# Editing a minibinder against an integron-associated effector binding protein

The binder covers a surface where the target's helices, strands and loops meet, a mixture of aromatic side chains, an exposed methionine, charged groups and accessible backbone. The target is an integron-associated effector binding protein domain-containing protein from Fulvivirgaceae, and its sequence here may be a single domain.

Target sequence: MEKITVQTPIQLVAKQVKTFPAGIGETFDHLANVLPHSMSRAYYGISWMEGEDIIYYAAAQQQHSEEIDQFALEPWTIESGDYLSITVLNWRSKTDSIKDVFHDLMQDKRIDDTKPCVEWYVSDYKMLCMIKLRDQ

Starting minibinder, 79 residues: QSAFDSEEDRPPNESNPTVRRLLEEAGGDPEAAAAEAVRELIRNGEFEGASEQFIFNLGRFYGLDSETAARVVEAVLAE

The predicted pose of the binder on its target:
């Protein structure tokens, strides 16, 4: 586990994966297909629990404020501040699920349990699982 | 909370009109199509560098693993 700092808020445009866990890849593809300059954007997963259900949003870095209305997407902001993170290498071939990684993160008492799970897809080999730490 | 299952076997994203066009112009060769995609970005002044994220996305669009996508970008930049 490592602490990382998000220096400035990250503005995202997002779409809910209403068929979760099915449809995740298709929703990221939709973002990549409709957004201009899509190959230069960072992509994120944002999720939380509502009761026993997982709510999941596929998201991409926003470049222009009009993208929300233009592409019928939802705004989301990754807050600045300190995050507890676990790096997942070779994430596409792992049988242990990303949910188990978030389970481990959630055992740490420093996390803000009112904040979502953040997935940052850095490359086809590396991704980060992150949860915001409580402010001191 | 897995986002991208089985990405290694993924075909080119032909629902994207740019990918479809470049694949057709390249005779179905995804490496050639990806190379031309990078060239178009450079010509348009839209290429912002060969970040890990760019290489990942190029591979996703053209059905290339990251090693191949990185090699494609490197070859274009050496032109």
């Amino acid at each position: 586990m490592e602490k990382i700092t998000v220096q400035t808020p990250i503005q995202l445009v997002a779409k809910q994966v209403k068929t979760f866990p099915a449809g995740i890849g298709e929703t990221f593809d939709h973002l990549a297909n409709v957004l201009p300059h899509s190959m230069s954007r960072a992509y994120y997963g944002i999720s939380w629990m509502e009761g026993e259900d997982i709510i999941y949003y596929a998201a991409a870095q926003q470049q222009h404020s009009e993208e929300i209305d233009q592409f019928a997407l939802e705004p989301w902001t990754i807050e600045s501040g300190d995050y507890l993170s676990i790096t997942v290498l070779n994430w596409r071939s792992k049988t242990d699920s990303i949910k188990d990684v978030f389970h481990d993160l959630m055992q740490d008492k420093r996390i803000d349990d009112t904040k979502p799970c953040v997935e940052w897809y850095v490359s086809d080999y590396k991704m980060l699982c992150m949860i915001k730490l409580r402010d001191q | 909370q897995s986002a991208f299952d089985s990405e290694e076997d993924r075909p080119p994203n032909e629902s994207n009109p740019t990918v479809r066009r470049l694949l057709e112009e390249a005779g179905g060769d995804p490496e050639a199509a990806a190379a031309e995609a990078v060239r178009e970005l450079i010509r348009n002044g839209e290429f912002e560098g060969a970040s890990e994220q760019f290489i990942f996305n190029l591979g996703r669009f053209y059905g290339l693993d990251s090693e191949t996508a990185a090699r494609v970008v490197e070859a274009v930049l050496a032109e």

The binder's third helix lies between target Met39 and Trp91, while its N-terminal loop reaches target Phe28, Asn33 and Tyr121. All structures and changes in binding described here are computed, not measured in the lab. Each candidate is made from the current lead, the best design so far, and compared with it.

## 1. Gln53 to Arg and Phe56 to Leu

Changing Gln53 to Arg and Phe56 to Leu, both in the binder's third helix, is predicted to impair binding. In the current lead, Gln53 rests against target Arg41 and Ala42 and hydrogen bonds to the backbone of Tyr121, while Phe56 lies against target Trp91, Ser123 and Asp124.

The candidate cannot be placed reliably, so its new contacts are unknown. Arginine may be repelled by target Arg41, or leucine may cover less surface than the ring did.

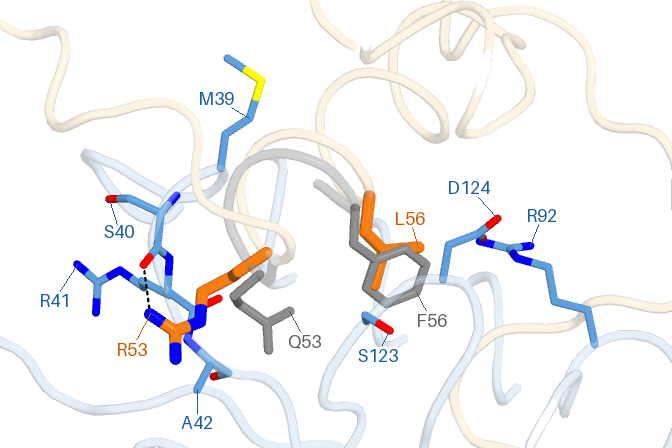
Gln53 to Arg and Phe56 to Leu, with old side chains in gray, new ones in orange, and target residues including Arg41, Ala42 and Asp124 in blue. These views use one predicted model apiece and draw its polar contacts as dashes; some don't hold up in repeat predictions, and the text doesn't count them.

## 2. Glu8 to Tyr and Phe61 to Arg

Editing Glu8 to Tyr in the N-terminal loop and Phe61 to Arg in the third helix leaves predicted binding about the same. Glu8 only grazes the target, and tyrosine finds no lasting contact.

Phe61 sits against target Ala32 and Met39. Arginine keeps the Met39 contact and hydrogen bonds to target Ser38 and the backbone of Ala32. The binder also shifts: its Glu48 gains a hydrogen bond to target Ser40, and its Ala3 lets go of target Tyr121. These gains and losses may cancel, and neither edit is kept.

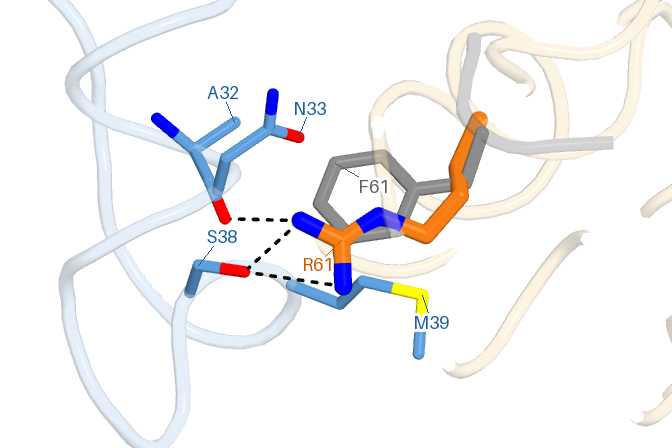
Phe61 to Arg, with target Ala32, Asn33, Ser38 and Met39.

## 3. Gln1 to Tyr

The predicted effect of Gln1 to Tyr, at the binder's N-terminus, is neutral. Glutamine brushes loosely over a largely hydrophobic patch, whereas tyrosine settles against target Phe20 and Ile54. A ring suits those partners, but a contact made by a flexible chain end may be worth little. The current lead stays.

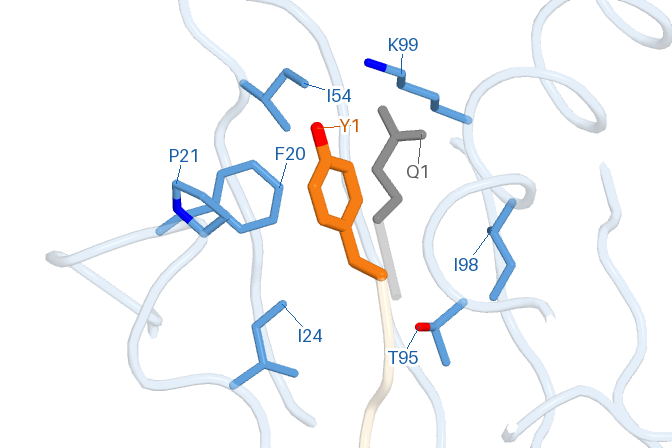
Gln1 to Tyr, with target residues including Phe20, Ile54 and Ile98.

## 4. Ala3 to Leu and Phe4 to Ile

With Ala3 to Leu and Phe4 to Ile in the N-terminal loop, the candidate is expected to bind about as well as the current lead. Ala3 touches target Tyr121 and hydrogen bonds to it through the binder's backbone, while leucine holds no steady contact. Isoleucine keeps Phe4's contacts with target Phe28 and Trp91 but loses Tyr121. The loop's hold on Tyr121 therefore seems dispensable. Neither edit is carried forward.

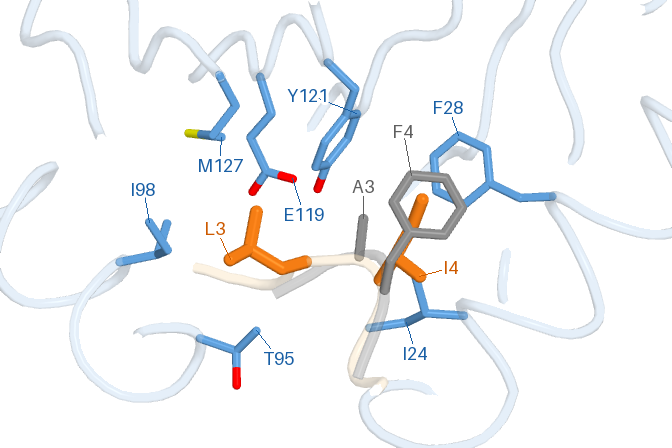
Ala3 to Leu and Phe4 to Ile, with target residues including Ile24, Phe28 and Tyr121.

## 5. Asn57 to Glu and Arg60 to Lys

Asn57 to Glu and Arg60 to Lys, in the third helix, give a poorer predicted binder. Asn57 hydrogen bonds to the backbone of target Met39 and Arg41 and nestles against Met39 and Tyr43. Arg60 forms a salt bridge with target Asp29.

The candidate's position is uncertain. Lysine preserves the positive charge, whereas glutamate is longer than asparagine and lacks its hydrogen bond donor. That makes position 57 the likelier cause, though the pair cannot prove it.

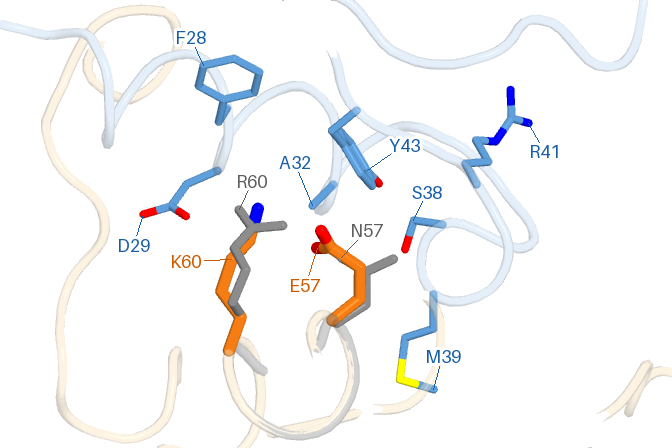
Asn57 to Glu and Arg60 to Lys, laid onto the earlier pose, with target residues including Asp29, Met39 and Arg41.

## 6. Glu7 to Tyr and Asn13 to Asp

For the loop edits Glu7 to Tyr and Asn13 to Asp, the predicted effect is negative. Glu7 lies against target Arg92, and Asn13 hydrogen bonds to target Asn33. No dependable arrangement emerges for the candidate. Losing an acid beside Arg92 could matter, as could replacing the amide beside Asn33 with a charged group.

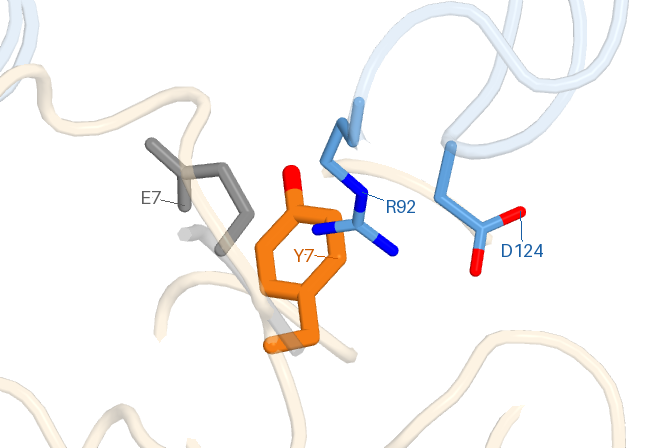
Glu7 to Tyr, laid onto the earlier pose, with target Arg92 and Asp124.

## 7. Ala3 to Gly

Trimming Ala3 to Gly makes no appreciable difference to predicted binding. Glycine gives up the contacts with target Tyr121, while binder Ser66 comes to rest against target Asp124. As in candidate 4, position 3 appears to contribute little. The starting design remains the current lead.

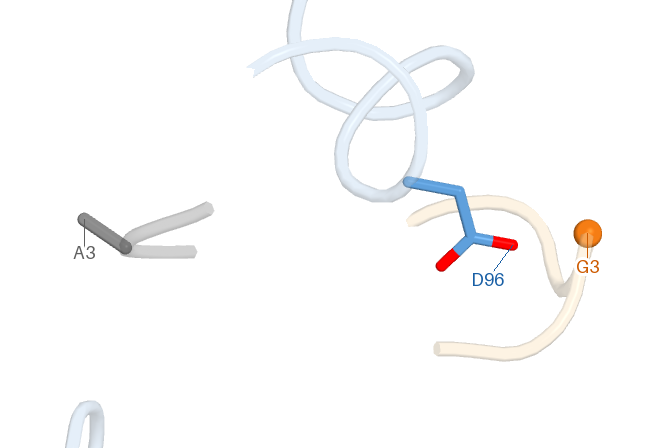
Ala3 to Gly, with the old binder laid onto the new pose and target Asp96 drawn.

## 8. Gln53 to Tyr

Gln53 to Tyr, in the third helix, is predicted to improve binding. Tyrosine keeps the contacts with target Arg41 and Ala42, reaches Val122, and hydrogen bonds to Trp120 in place of the Tyr121 backbone. Its ring probably fills the site better while still offering a polar tip.

Elsewhere, binder Glu48 meets target His37 with a hydrogen bond, and the backbones of binder Phe54 and target Met39 hydrogen bond to each other. Binder Arg10 loses its salt bridge with target Asp29. This candidate becomes the current lead.

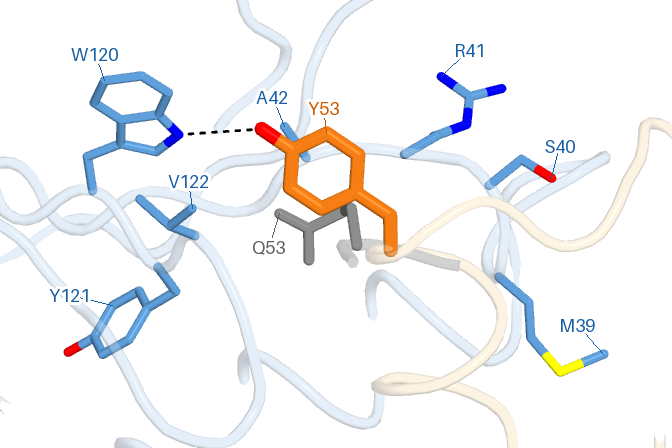
Gln53 to Tyr, with target residues including Arg41, Ala42, Trp120 and Val122.

## 9. Asn13 to Arg and Asn57 to Gln

The candidate with Asn13 to Arg and Asn57 to Gln is expected to be a much weaker binder. The loop's hydrogen bond to target Asn33 and the helix's bonds to the backbone of target Met39 and Arg41 are all at stake, and the new complex is too uncertain to read. Glutamine keeps the amide, but its extra carbon may misalign it. Arginine's bulk and charge could also be responsible.

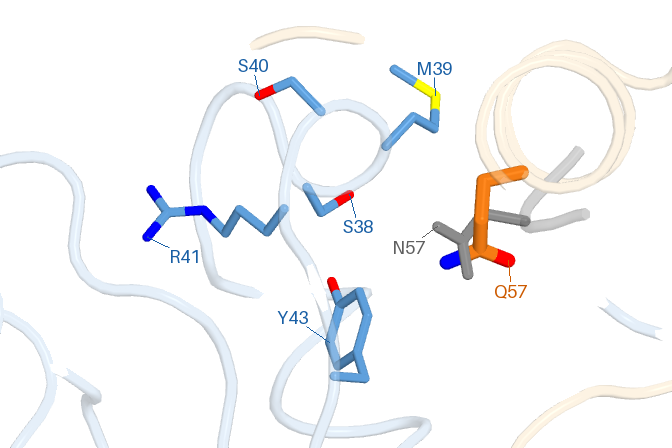
Asn57 to Gln, with target residues including Met39, Arg41 and Tyr43.

## 10. Leu58 to Phe

Enlarging Leu58 to Phe in the third helix yields a poorer predicted binder. Leucine helps surround target Met39, together with binder Phe54, Asn57 and Phe61. The candidate has no trustworthy placement, but since both side chains are hydrophobic, the ring's size or shape is the likely problem.

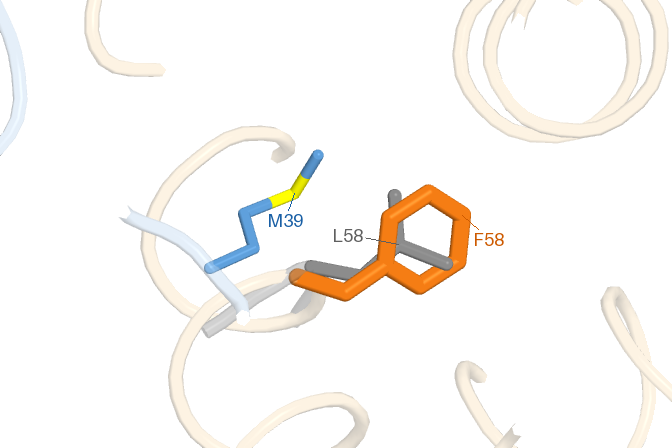
Leu58 to Phe, with target Met39.

## 11. Glu46 to Leu and Glu48 to Thr

Glu46 to Leu and Glu48 to Thr, in the loop before the third helix, are predicted to impair binding severely. Glu46 only skims target His37, whereas Glu48 leans on it and hydrogen bonds to it. The new contacts cannot be established. Threonine may be too short to reach the histidine, or removing both acids may alter the loop.

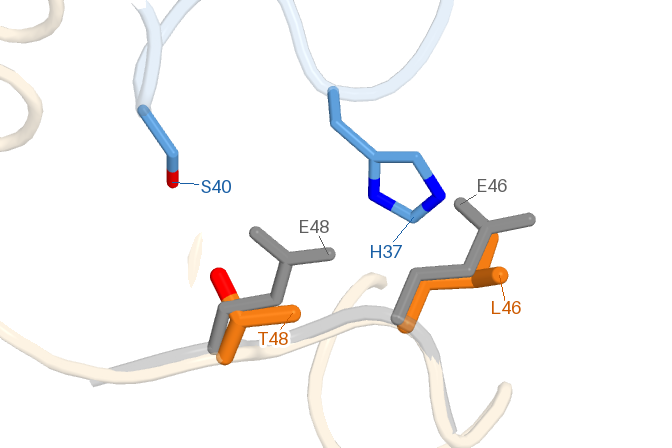
Glu46 to Leu and Glu48 to Thr, laid onto the earlier pose, with target His37 and Ser40.

## 12. Phe61 to Asp

The predicted effect of Phe61 to Asp is strongly negative. The ring covers target Ala32 and Met39, and with aspartate the binder finds no convincing position. Arginine was tolerated here in candidate 2, perhaps because its long carbon chain still reaches Met39. A short acid offers little nonpolar surface and is costly to bury.

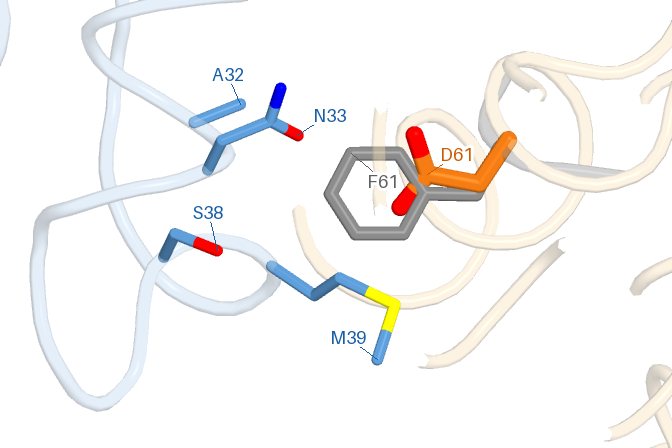
Phe61 to Asp, laid onto the earlier pose, with target Ala32, Asn33, Ser38 and Met39.

## 13. Glu48 to Leu and Phe56 to Tyr

Combining Glu48 to Leu with Phe56 to Tyr makes a far poorer predicted binder. Leucine cannot reproduce the side-chain hydrogen bond to target His37, and tyrosine adds a hydroxyl that may not fit near target Trp91 and Asp124. Both explanations are tentative, since the edits come together and the modelled complex is unreliable.

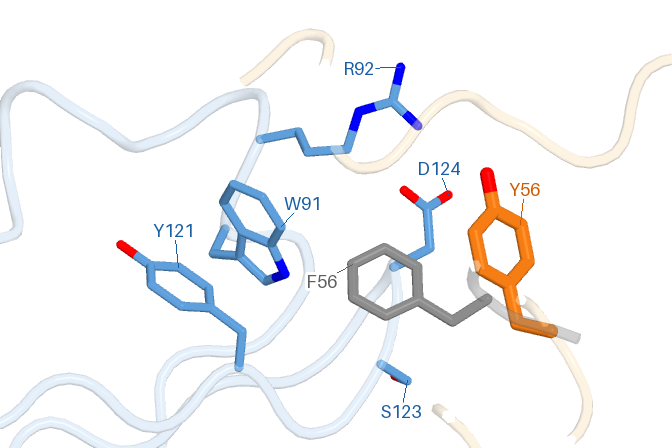
Phe56 to Tyr, with target residues including Trp91, Ser123 and Asp124.

## 14. Arg60 to Gln and Phe61 to Met

Arg60 to Gln and Phe61 to Met, neighbours in the third helix, are predicted to improve binding greatly. Position 60 trades its salt bridge with target Asp29 for a hydrogen bond to target Arg92. Methionine stays against target Ala32 but no longer touches Met39, and binder Phe56 gains contact with target Tyr121.

A neutral amide may sit more comfortably near Arg92, and flexible methionine may let the helix settle while still covering Ala32. Neither edit can take the credit alone. Both join Tyr53 in the current lead.

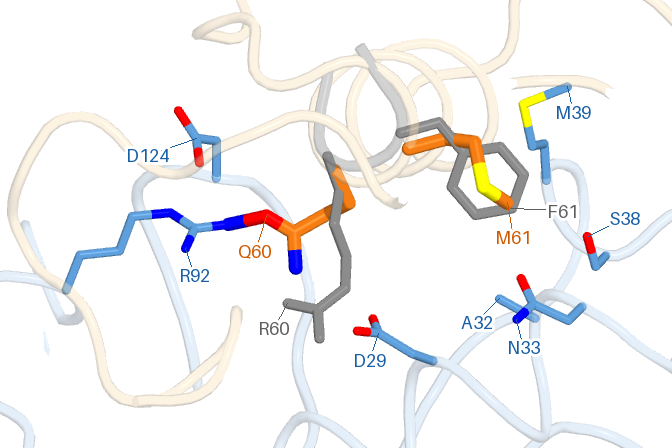
Arg60 to Gln and Phe61 to Met, with target residues including Asp29, Ala32, Met39 and Arg92.

## 15. Gln1 to Asn and Pro11 to Ile

With Gln1 to Asn and Pro11 to Ile in the N-terminal loop, the candidate is expected to be a much stronger binder. Neither position holds a lasting contact with the target before or after. Binder Phe56 newly touches target Val122, but the contacts do not explain so large a gain. Removing proline might free the loop to take another shape. Both edits pass into the current lead.

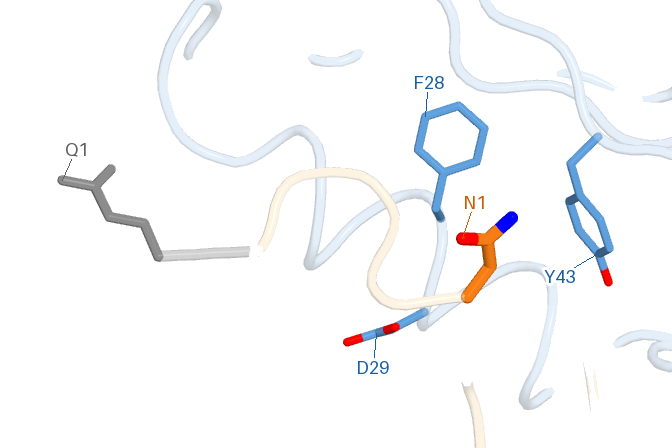
Gln1 to Asn, with the old binder laid onto the new pose and target Phe28, Asp29 and Tyr43 drawn.

## 16. Phe56 to Leu and Asp65 to Ser

Phe56 to Leu in the third helix and Asp65 to Ser in the following loop have a strongly negative predicted effect. Phe56 now spans target Trp91 and the stretch from Tyr121 to Asp124, while Asp65 makes only glancing contact with target Asp124 and Tyr125.

The candidate cannot be positioned with confidence. Loss of the broad ring is the more plausible cause and agrees with candidate 1, although neither candidate isolates it. The current lead stays.

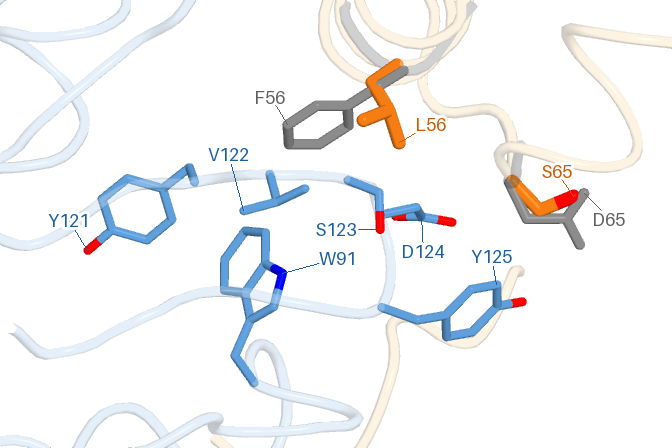
Phe56 to Leu and Asp65 to Ser, laid onto the earlier pose, with target residues including Trp91, Tyr121, Asp124 and Tyr125.

## The resulting design

The best design is candidate 15, a far better predicted binder than the start, with a confidently modelled interface. It carries Gln1 to Asn, Pro11 to Ile, Gln53 to Tyr, Arg60 to Gln and Phe61 to Met.

Final sequence: NSAFDSEEDRIPNESNPTVRRLLEEAGGDPEAAAAEAVRELIRNGEFEGASEYFIFNLGQMYGLDSETAARVVEAVLAE

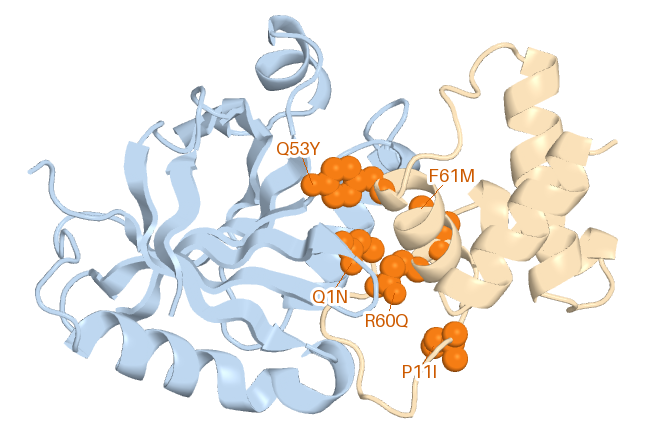
The whole final complex, with the target in pale blue, the binder in pale orange, and side chains that differ from the start as orange spheres.

## What this target wants from a binder

The predictions favor an interface carried by the binder's third helix. Tyrosine at 53, bridging target Arg41, Ala42, Trp120 and Val122, is the one gain traced to a single edit. Phe54 and Leu58 provide hydrophobic cover for target Met39. Neutral Gln60 beside target Arg92 and nonpolar Met61 over target Ala32 are favored as a pair.

Paired edits also suggest keeping phenylalanine at 56 against target Trp91, a short amide at 57 for the target's backbone, glutamate at 48 beside target His37, and asparagine at 13 beside target Asn33. Positions 1, 3 and 4 appear more tolerant, and Asn1 with Ile11 is favored for reasons the contacts leave open.

The predictions argue against a short acid at 61 and a bulky ring at 58. They also counsel caution with substitutions at 56 and 57, even those that look conservative.